# Reshaping a nanobody against TnpB

Our target was the IS66 family insertion sequence element accessory protein TnpB.

Target sequence: MILSSAIRAYVYAEAVDMRKSIDALGQIVAMSMGLNPLSGHVFVFIARRRDKAKLLVWDRHGFWVLYKRLERGRFADPARLAGNGIAMSELVAWLDGIDLSRVKRLPAVTASMVA

Starting nanobody, numbered sequentially along the chain: QVQLQESGGGLVMTGGSLRLSCAVSGRTSSIFIMAWFRQAPGKEREFVSGMLWSVGLIYSADSVKDRFTISRDKTKNTVYLQMNSLKPEDTAVYYCAALLNPSAIYIAEVSEFNYWGQGTQVTVSS

A model of the two together, with the target as the first chain:
């Protein structure tokens, strides 16, 4: 059984005003991140105070935005998550308030030989 | 197969404007992104501006985003690059390129683009 682990989350490194429209967020993905906003991957935008997040997702027919506001506390600093994307399991943990810098992952299996 | 033919290059003064054209032919229904790249002497080819073909979403390099505009004519299968407020550092060969893979993650990388035109020279004099 293949779970769809091909979907990743890409975190934008800079804070974003949560009033930005779907179109404005898609333009950030394309213009600022250089990534494909129609890829079906999740793009994550975080408010300056880290109390709010928007997730932008394309589903073949249109864009969805998932918007979460914390009533207390802050999301962990996303700066270490920017880059080549994170697994959806990591995104879910981060949205639950887990600081991923303190979490141990299972090692990835690679087909390599030690010299 | 996609064929791309640039035109509209030339010599222009600093502060001037120029419009490049790219005629697109062949299997145009397979195109996901059309983009413009440029290459100055001794430098690597760099992304200028692109358009996600099906939705018309435009994206541009920071250095040109307020001066250059990509557009298309739906009836002519032609892509344009309107270049305004030209500077000497804009001097380069400009290339039209097509990306066909709708699953590509990186949409401004030279290696992701499948088809290229021959290029058109733009020279901006002081």
């Amino acid at each position: 059984m293949i779970l769809s682990s091909a979907i990743r989350a890409y975190v934008y490194a800079e804070a974003v005003d949560m009033r930005k429209s779907i179109d404005a967020l898609g333009q950030i993905v394309a213009m600022s991140m250089g990534l494909n906003p129609l890829s079906g991957h999740v793009f994550v935008f975080i408010a300056r105070r880290r109390d709010k997040a928007k997730l932008l997702v394309w589903d073949r027919h249109g864009f969805w935005v998932l918007y979460k506001r914390l009533e207390r506390g802050r999301f962990a600093d996303p700066a270490r998550l920017a880059g080549n994307g994170i697994a959806m399991s990591e995104l879910v943990a981060w949205l639950d308030g887990i600081d991923l810098s303190r979490v141990k992952r299972l090692p990835a299996v690679t087909a390599s030989m030690v010299a | 197969q996609v064929q791309l033919q640039e035109s509209g290059g030339g010599l222009v003064m600093t502060g001037g404007s120029l419009r490049l054209s790219c005629a697109v032919s062949g299997r145009t229904s397979s195109i996901f992104i059309m983009a413009w790249f440029r290459q100055a002497p001794g430098k690597e080819r760099e992304f200028v501006s692109g358009m996600l073909w099906s939705v018309g979403l435009i994206y541009s390099a920071d250095s040109v985003k307020d001066r250059f505009t990509i557009s298309r004519d739906k009836t002519k299968n032609t892509v344009y690059l309107q270049m305004n407020s030209l500077k000497p550092e804009d001097t380069a060969v400009y290339y039209c390129a097509a990306l066909l893979n709708p699953s590509a993650i990186y949409i401004a990388e030279v290696s992701e683009f499948n088809y290229w035109g021959q290029g058109t020279q733009v020279t901006v004099s002081s």

All the structures and binding effects you will meet here were predicted by computation, and none was measured.

## Trial 1: Ala104Gln and Tyr106Thr

We began in the binder's CDR3, where Ala104 made a backbone hydrogen bond to target Asn36 and Tyr106 rested against target Leu35. For the Ala104Gln and Tyr106Thr variant, the predicted strength of binding shrank. No reliable bound structure emerged, so we could not blame either change in particular. The starting design remained our reference, the best design so far.

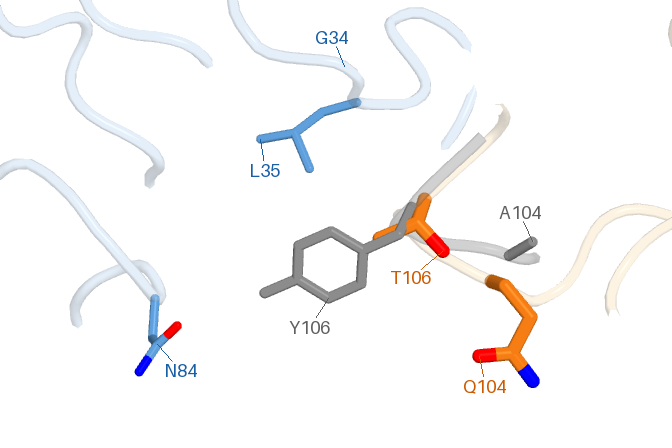
Tyr106Thr and Ala104Gln near target Gly34, Leu35 and Asn84, with old side chains gray, new ones orange and target residues blue. These views use one predicted model apiece and draw its polar contacts as dashes; the text counts only contacts that most of the models share.

## Trial 2: Tyr106Ile

Next, Tyr106Ile alone replaced the ring against target Leu35 with a branched hydrocarbon. What it did, basically, was reduce predicted binding, and we kept the reference. The new contacts were uncertain, but hydrophobicity alone apparently could not stand in for tyrosine in this design.

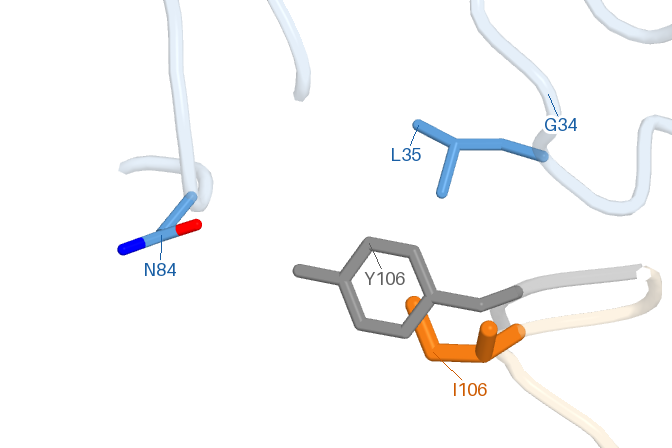
Tyr106Ile beside target Gly34, Leu35 and Asn84.

## Trial 3: Phe32Trp and Ile58Tyr

In CDR1, Phe32Trp enlarged a ring lying against target Asn36 and Leu38. In CDR2, Ile58Tyr replaced a residue that only grazed target Met31. The computed result for the pair was weaker binding to the target, so neither was kept. Tryptophan may have been too bulky, though we had no dependable structure to check.

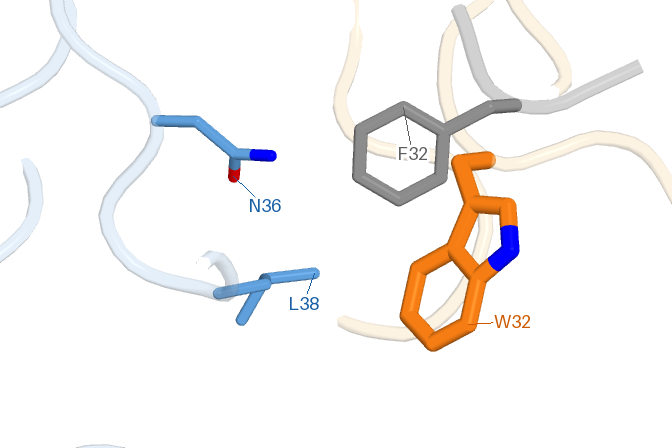
Phe32Trp with target Asn36 and Leu38.

## Trial 4: Phe32His, Leu52Val and Ala104Ser

This trial reached into all three binding loops. Phe32 touched target Asn36 and Leu38, Leu52 touched target Pro37 and Leu38, and Ala104 had its backbone bond to Asn36. Here Phe32His, Leu52Val and Ala104Ser lowered predicted binding, and the reference stood. The binder could not be placed with confidence. A more polar ring and a shorter side chain might both have covered Leu38 less well.

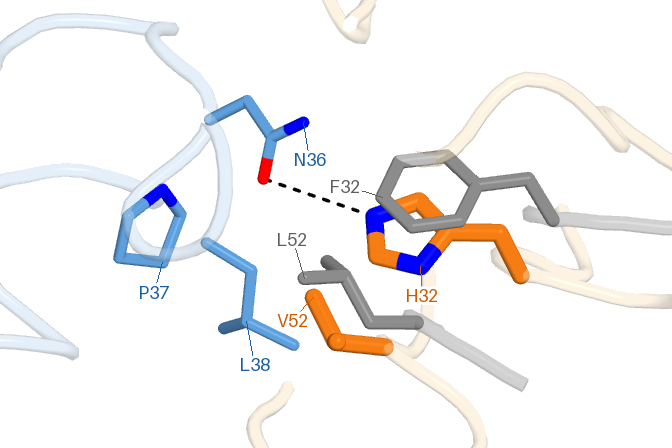
Phe32His and Leu52Val around target Asn36, Pro37 and Leu38.

## Trial 5: Ile58Met, Tyr106Gln and Ile107Met

Binder Ile107 sat against target Ala30, Leu35 and Asn36, its backbone hydrogen-bonded to that of Gly34. It changed along with Ile58, near target Met31, and Tyr106, on Leu35. For the Ile58Met, Tyr106Gln and Ile107Met variant, the expected strength of binding fell, and we set it aside. Its geometry was unresolved. Flexible methionine perhaps fitted less well than compact isoleucine at 107, but any of the three could have contributed.

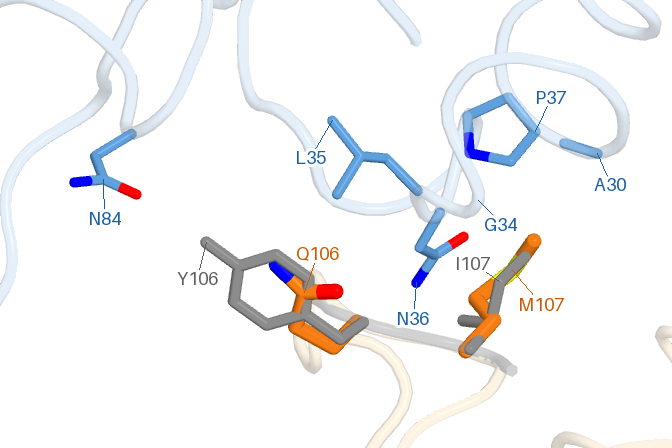
Ile107Met and Tyr106Gln near target Ala30, Gly34, Leu35 and Asn36.

## Trial 6: Phe32Tyr

Phe32Tyr added just a hydroxyl to the binder's ring on target Asn36 and Leu38. What that did was reduce modelled binding, so phenylalanine stayed. We had no trustworthy view of the new contacts, but this time the change stood alone. The site plausibly lacked either room or a hydrogen-bonding partner for the hydroxyl.

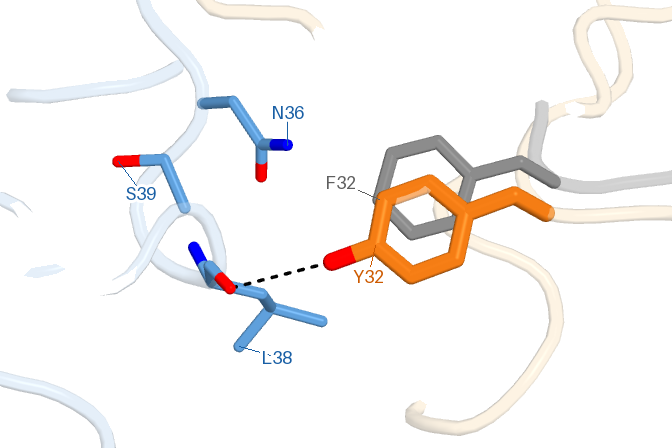
Phe32Tyr beside target Asn36, Leu38 and Ser39.

## Trial 7: Ile105Leu

Back in CDR3, Ile105Leu moved a side-chain branch one carbon outward. The isoleucine touched target Tyr10 and His41 and shared a backbone-to-backbone hydrogen bond with Asn36. Computed for Ile105Leu: tighter binding to the target. This became the reference.

Leucine kept the hydrogen bond and Tyr10, but traded His41 for target Leu35. Elsewhere, binder Leu57 gained contact with target Gly26. Since the two side chains are the same size, the likely benefit was shape, with leucine better matching the nonpolar surface of Tyr10 and Leu35.

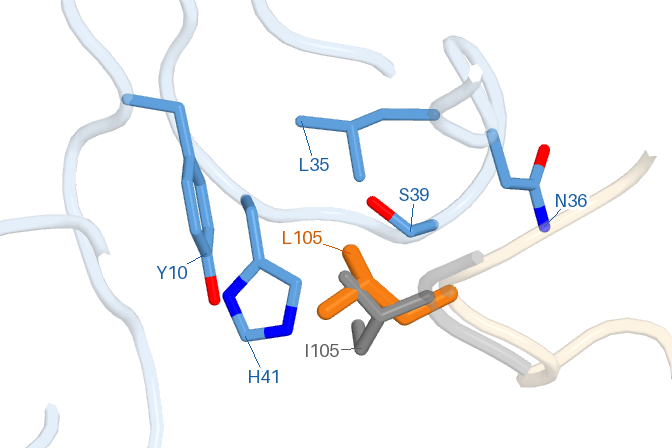
Ile105Leu among target Tyr10, Leu35, Asn36 and His41.

## Trial 8: Ser103Pro and Ala104Pro

Ser103Pro and Ala104Pro put consecutive prolines into CDR3, where Ser103 brushed target Asn36 and the Ala104 backbone bonded to it. Here the pair lowered predicted binding sharply and was dropped. No convincing complex emerged. Proline restricts the backbone and lacks an amide hydrogen, so the loop may have lost the shape it needed to meet Asn36.

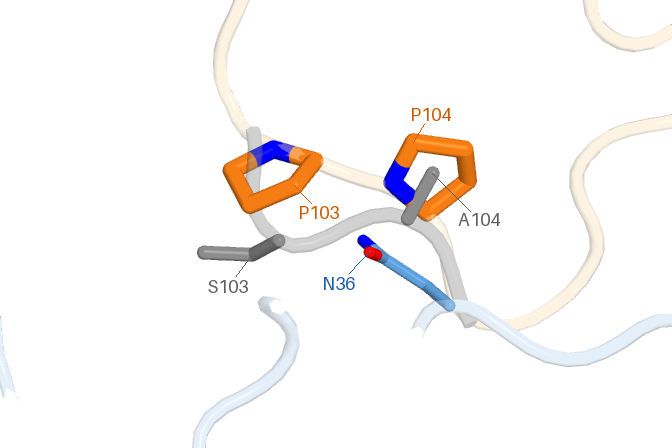
Ala104Pro and Ser103Pro beside target Asn36.

## Trial 9: Leu52Phe and Trp53Leu

In CDR2, Leu52 lay against target Pro37 and Leu38, while Trp53 had no lasting contact with the target. For the Leu52Phe and Trp53Leu variant, the predicted strength of binding grew, and both changes entered the reference.

Phe52 touched the same residues as before, and Leu53 still had no steady partner. Binder Lys65 picked up target Met31, while Leu57 let go of target Gly26. A broad ring may have covered Pro37 better, but the contacts did not clearly explain the gain or tell us which change produced it.

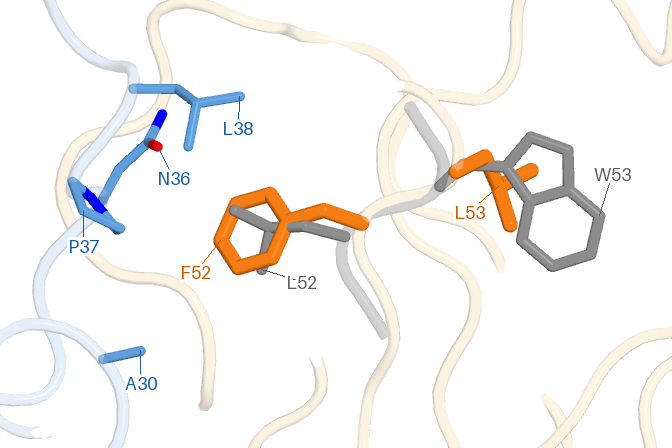
Leu52Phe and Trp53Leu with target Ala30, Asn36, Pro37 and Leu38.

## Trial 10: Leu57Phe and Pro102Arg

Binder Leu57 now leaned on target Gln27, and Pro102 made a backbone hydrogen bond to target Asn36. What Leu57Phe and Pro102Arg did, basically, was boost predicted binding, giving us a new reference.

Arg102 kept the backbone bond, while Phe57 spread across target Asp23, Gly26, Pro37, Leu38 and Phe63. Binder Phe52 also reached target Ala30 and Ile107 settled against target Gly34, though Val55 lost target Trp58. The ring seemed to bridge the target's helix, loop and strand, an attractive explanation that this paired change alone could not establish.

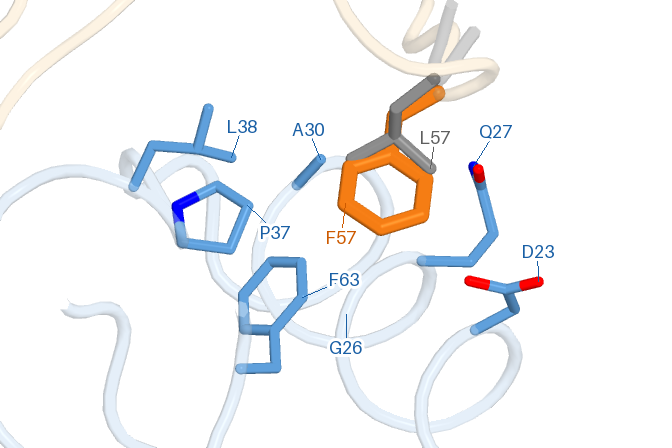
Leu57Phe among target Asp23, Gly26, Gln27, Pro37, Leu38 and Phe63.

## Trial 11: Phe57Ala, Arg102Tyr and Ile107Leu

Phe57Ala cut that ring back to a methyl group. Arg102Tyr changed a backbone partner of target Asn36, and Ile107Leu reshaped the side chain on target Ala30, Gly34, Leu35 and Asn36. The computation gave far weaker binding to the target, and the reference held. The bound arrangement was uncertain. Losing the ring's broad contact was a likely cause, although the other changes may have added to it.

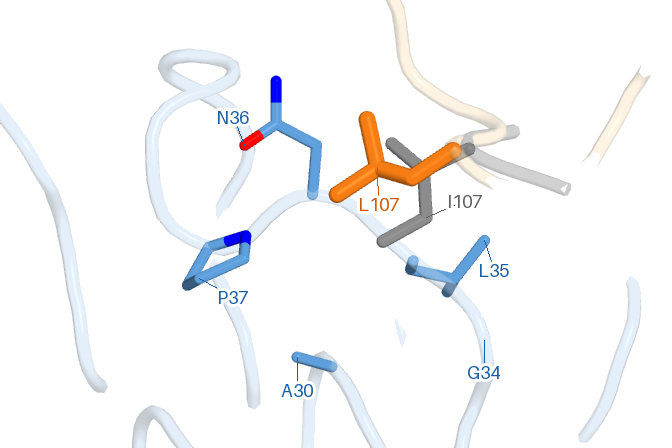
Ile107Leu near target Ala30, Gly34, Leu35 and Asn36.

## Trial 12: Gly56Asn and Ile107Phe

Binder Gly56 only skimmed target Gln27, whereas Ile107 nestled against target Ala30, Gly34, Leu35 and Asn36. Here Gly56Asn with Ile107Phe lowered predicted binding greatly, and neither was carried forward.

Phe107 touched the same residues, Asn56 found no steady partner, and binder Phe52 lost Ala30. So keeping the same neighbors did not guarantee a good fit. The larger ring may have crowded the interface, or CDR2 may have needed glycine's flexibility.

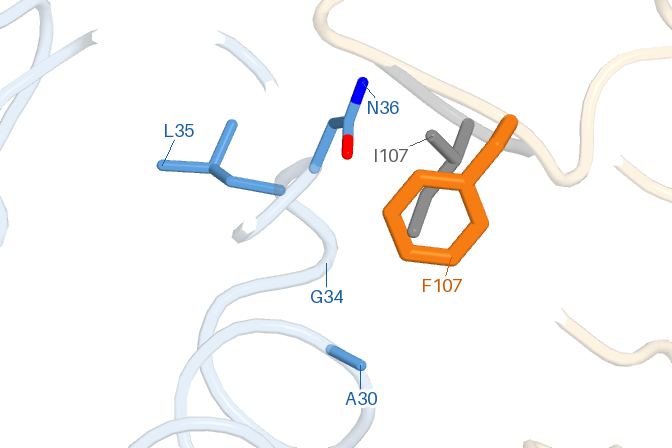
Ile107Phe against target Ala30, Gly34, Leu35 and Asn36.

## Trial 13: Phe57Leu

Phe57Leu removed the ring spanning target Asp23, Gly26, Pro37, Leu38 and Phe63, while leaving binder Arg102 in place. For this variant, the computed strength of binding shrank, so Phe57 stayed.

Leucine reached only target Gly26 and Gln27. Binder Phe52 traded target Ala30 for Leu38, and Val55 regained target Trp58. Now we had position 57 in isolation: phenylalanine mattered in its own right, probably because it reached hydrophobic surface that leucine left uncovered.

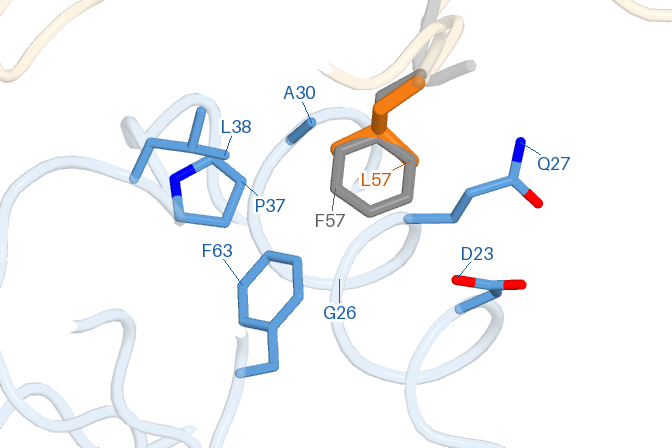
Phe57Leu with target Asp23, Gly26, Gln27, Pro37, Leu38 and Phe63.

## Trial 14: Ile58Tyr, Tyr106Asn and Ala108Lys

By now binder Ile58 had a backbone hydrogen bond to target Gln27. Tyr106 still lay on target Leu35, and Ala108 had no consistent contact. What Ile58Tyr, Tyr106Asn and Ala108Lys did together was boost expected binding, and all three joined the reference.

Tyr58 kept the bond and added packing against target Gln27 and Met31. Asn106 only brushed target Gly34 and Leu35, as Lys108 did Met31 and Gly34. Better coverage of the helix may have outweighed the reduced contact at 106, though no change was isolated. Remember that Ile58Tyr had also appeared in trial 3, with a different companion and the opposite result.

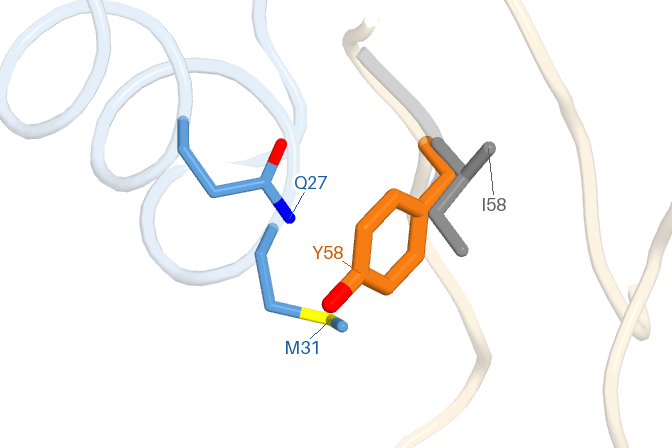
Ile58Tyr beside target Gln27 and Met31.

## Trial 15: Phe52Gln, Phe57Gln and Ala104Thr

Phe52Gln replaced the ring on target Ala30 and Pro37, and Phe57Gln replaced the one between the target's helix and its Pro37, Leu38 and Phe63. Ala104Thr changed a backbone partner of target Asn36. Computed for the three: much weaker binding to the target, so we kept the reference. No placement was reliable, but flexible, polar amides were probably poor substitutes for rings on this largely nonpolar patch.

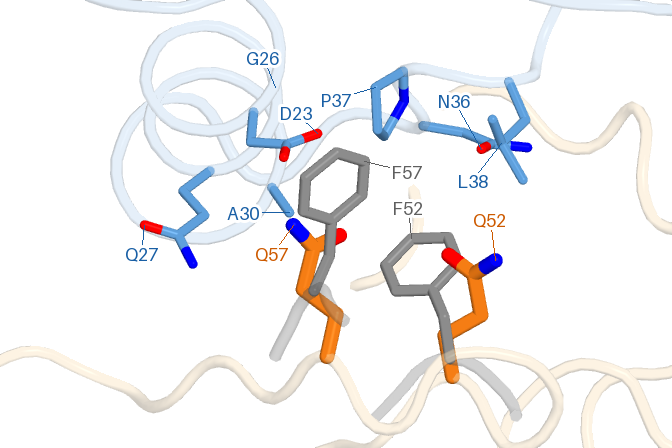
Phe57Gln and Phe52Gln near target Asp23, Gly26, Gln27, Ala30, Pro37 and Leu38.

## Trial 16: Ala104Leu and Asn106Leu

Binder Ala104 held target Asn36 through its backbone, and Asn106 lightly touched target Gly34 and Leu35. Here Ala104Leu and Asn106Leu kept predicted binding roughly steady, and the reference was unchanged.

Leu104 preserved the bond, and Leu106 only grazed Leu35. Binder Phe52 gained target Asn36 and Leu38, and Leu105 gained target His41, but Ile107 lost target Ala30. Neither new leucine packed closely, which may be why the extra hydrophobic bulk brought no clear benefit.

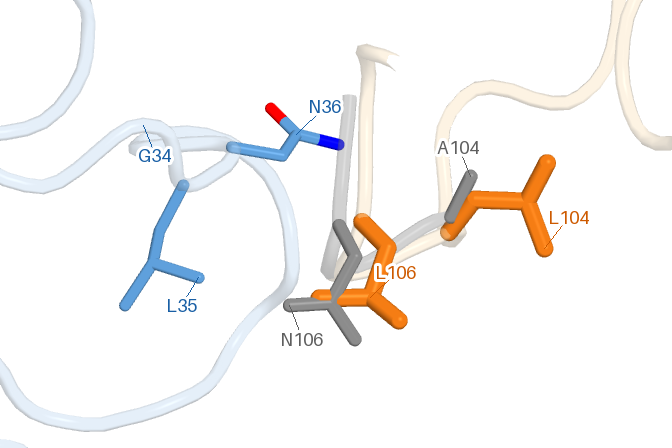
Ala104Leu and Asn106Leu with target Gly34, Leu35 and Asn36.

## What this target wants from a binder

The best design came from trial 14, and its predicted binding was far better than that of the start, with a confidently modelled interface. It carried Leu52Phe, Trp53Leu, Leu57Phe, Ile58Tyr, Pro102Arg, Ile105Leu, Tyr106Asn and Ala108Lys.

Final sequence: QVQLQESGGGLVMTGGSLRLSCAVSGRTSSIFIMAWFRQAPGKEREFVSGMFLSVGFYYSADSVKDRFTISRDKTKNTVYLQMNSLKPEDTAVYYCAALLNRSALNIKEVSEFNYWGQGTQVTVSS

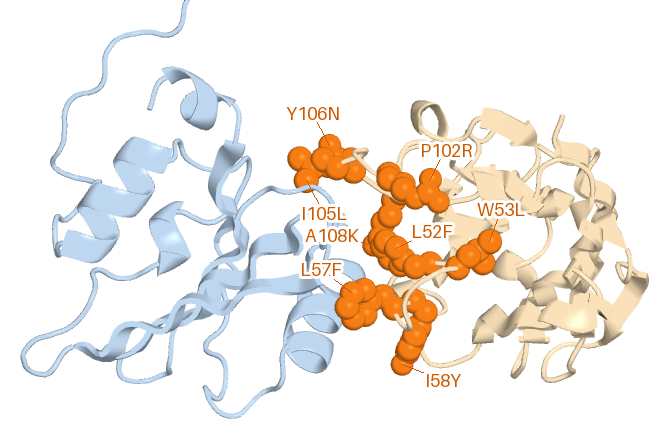
The whole final complex, with the target pale blue, the binder pale orange and side chains that differ from the start as orange spheres.

So what did the predictions favor? First, they favored nonpolar rings around target Pro37 and Leu38, with phenylalanine at binder positions 32, 52 and 57, accompanied by Val55. Single changes supported Phe32 and Phe57, while the case for Phe52 rested on combinations. Along the target's helix, binder Tyr58 and the untested Tyr59 covered Gln27, Ala30 and Met31.

Second, they favored a CDR3 that held target Asn36 through backbone hydrogen bonds from positions 102, 104 and 105. Medium-sized aliphatic side chains completed that grip, with leucine at 105 against target Tyr10 and Leu35, and isoleucine at 107 against target Ala30 and the adjoining loop. Positions 104 and 106 allowed some variety, depending on the rest of the design.

The predictions argued against tyrosine at 32 and against smaller or polar replacements for the rings at 52 and 57. With less certainty, because these were tried only in combinations, they also disfavored tryptophan or histidine at 32, prolines at 103 and 104, and replacing Gly56 or Ile107.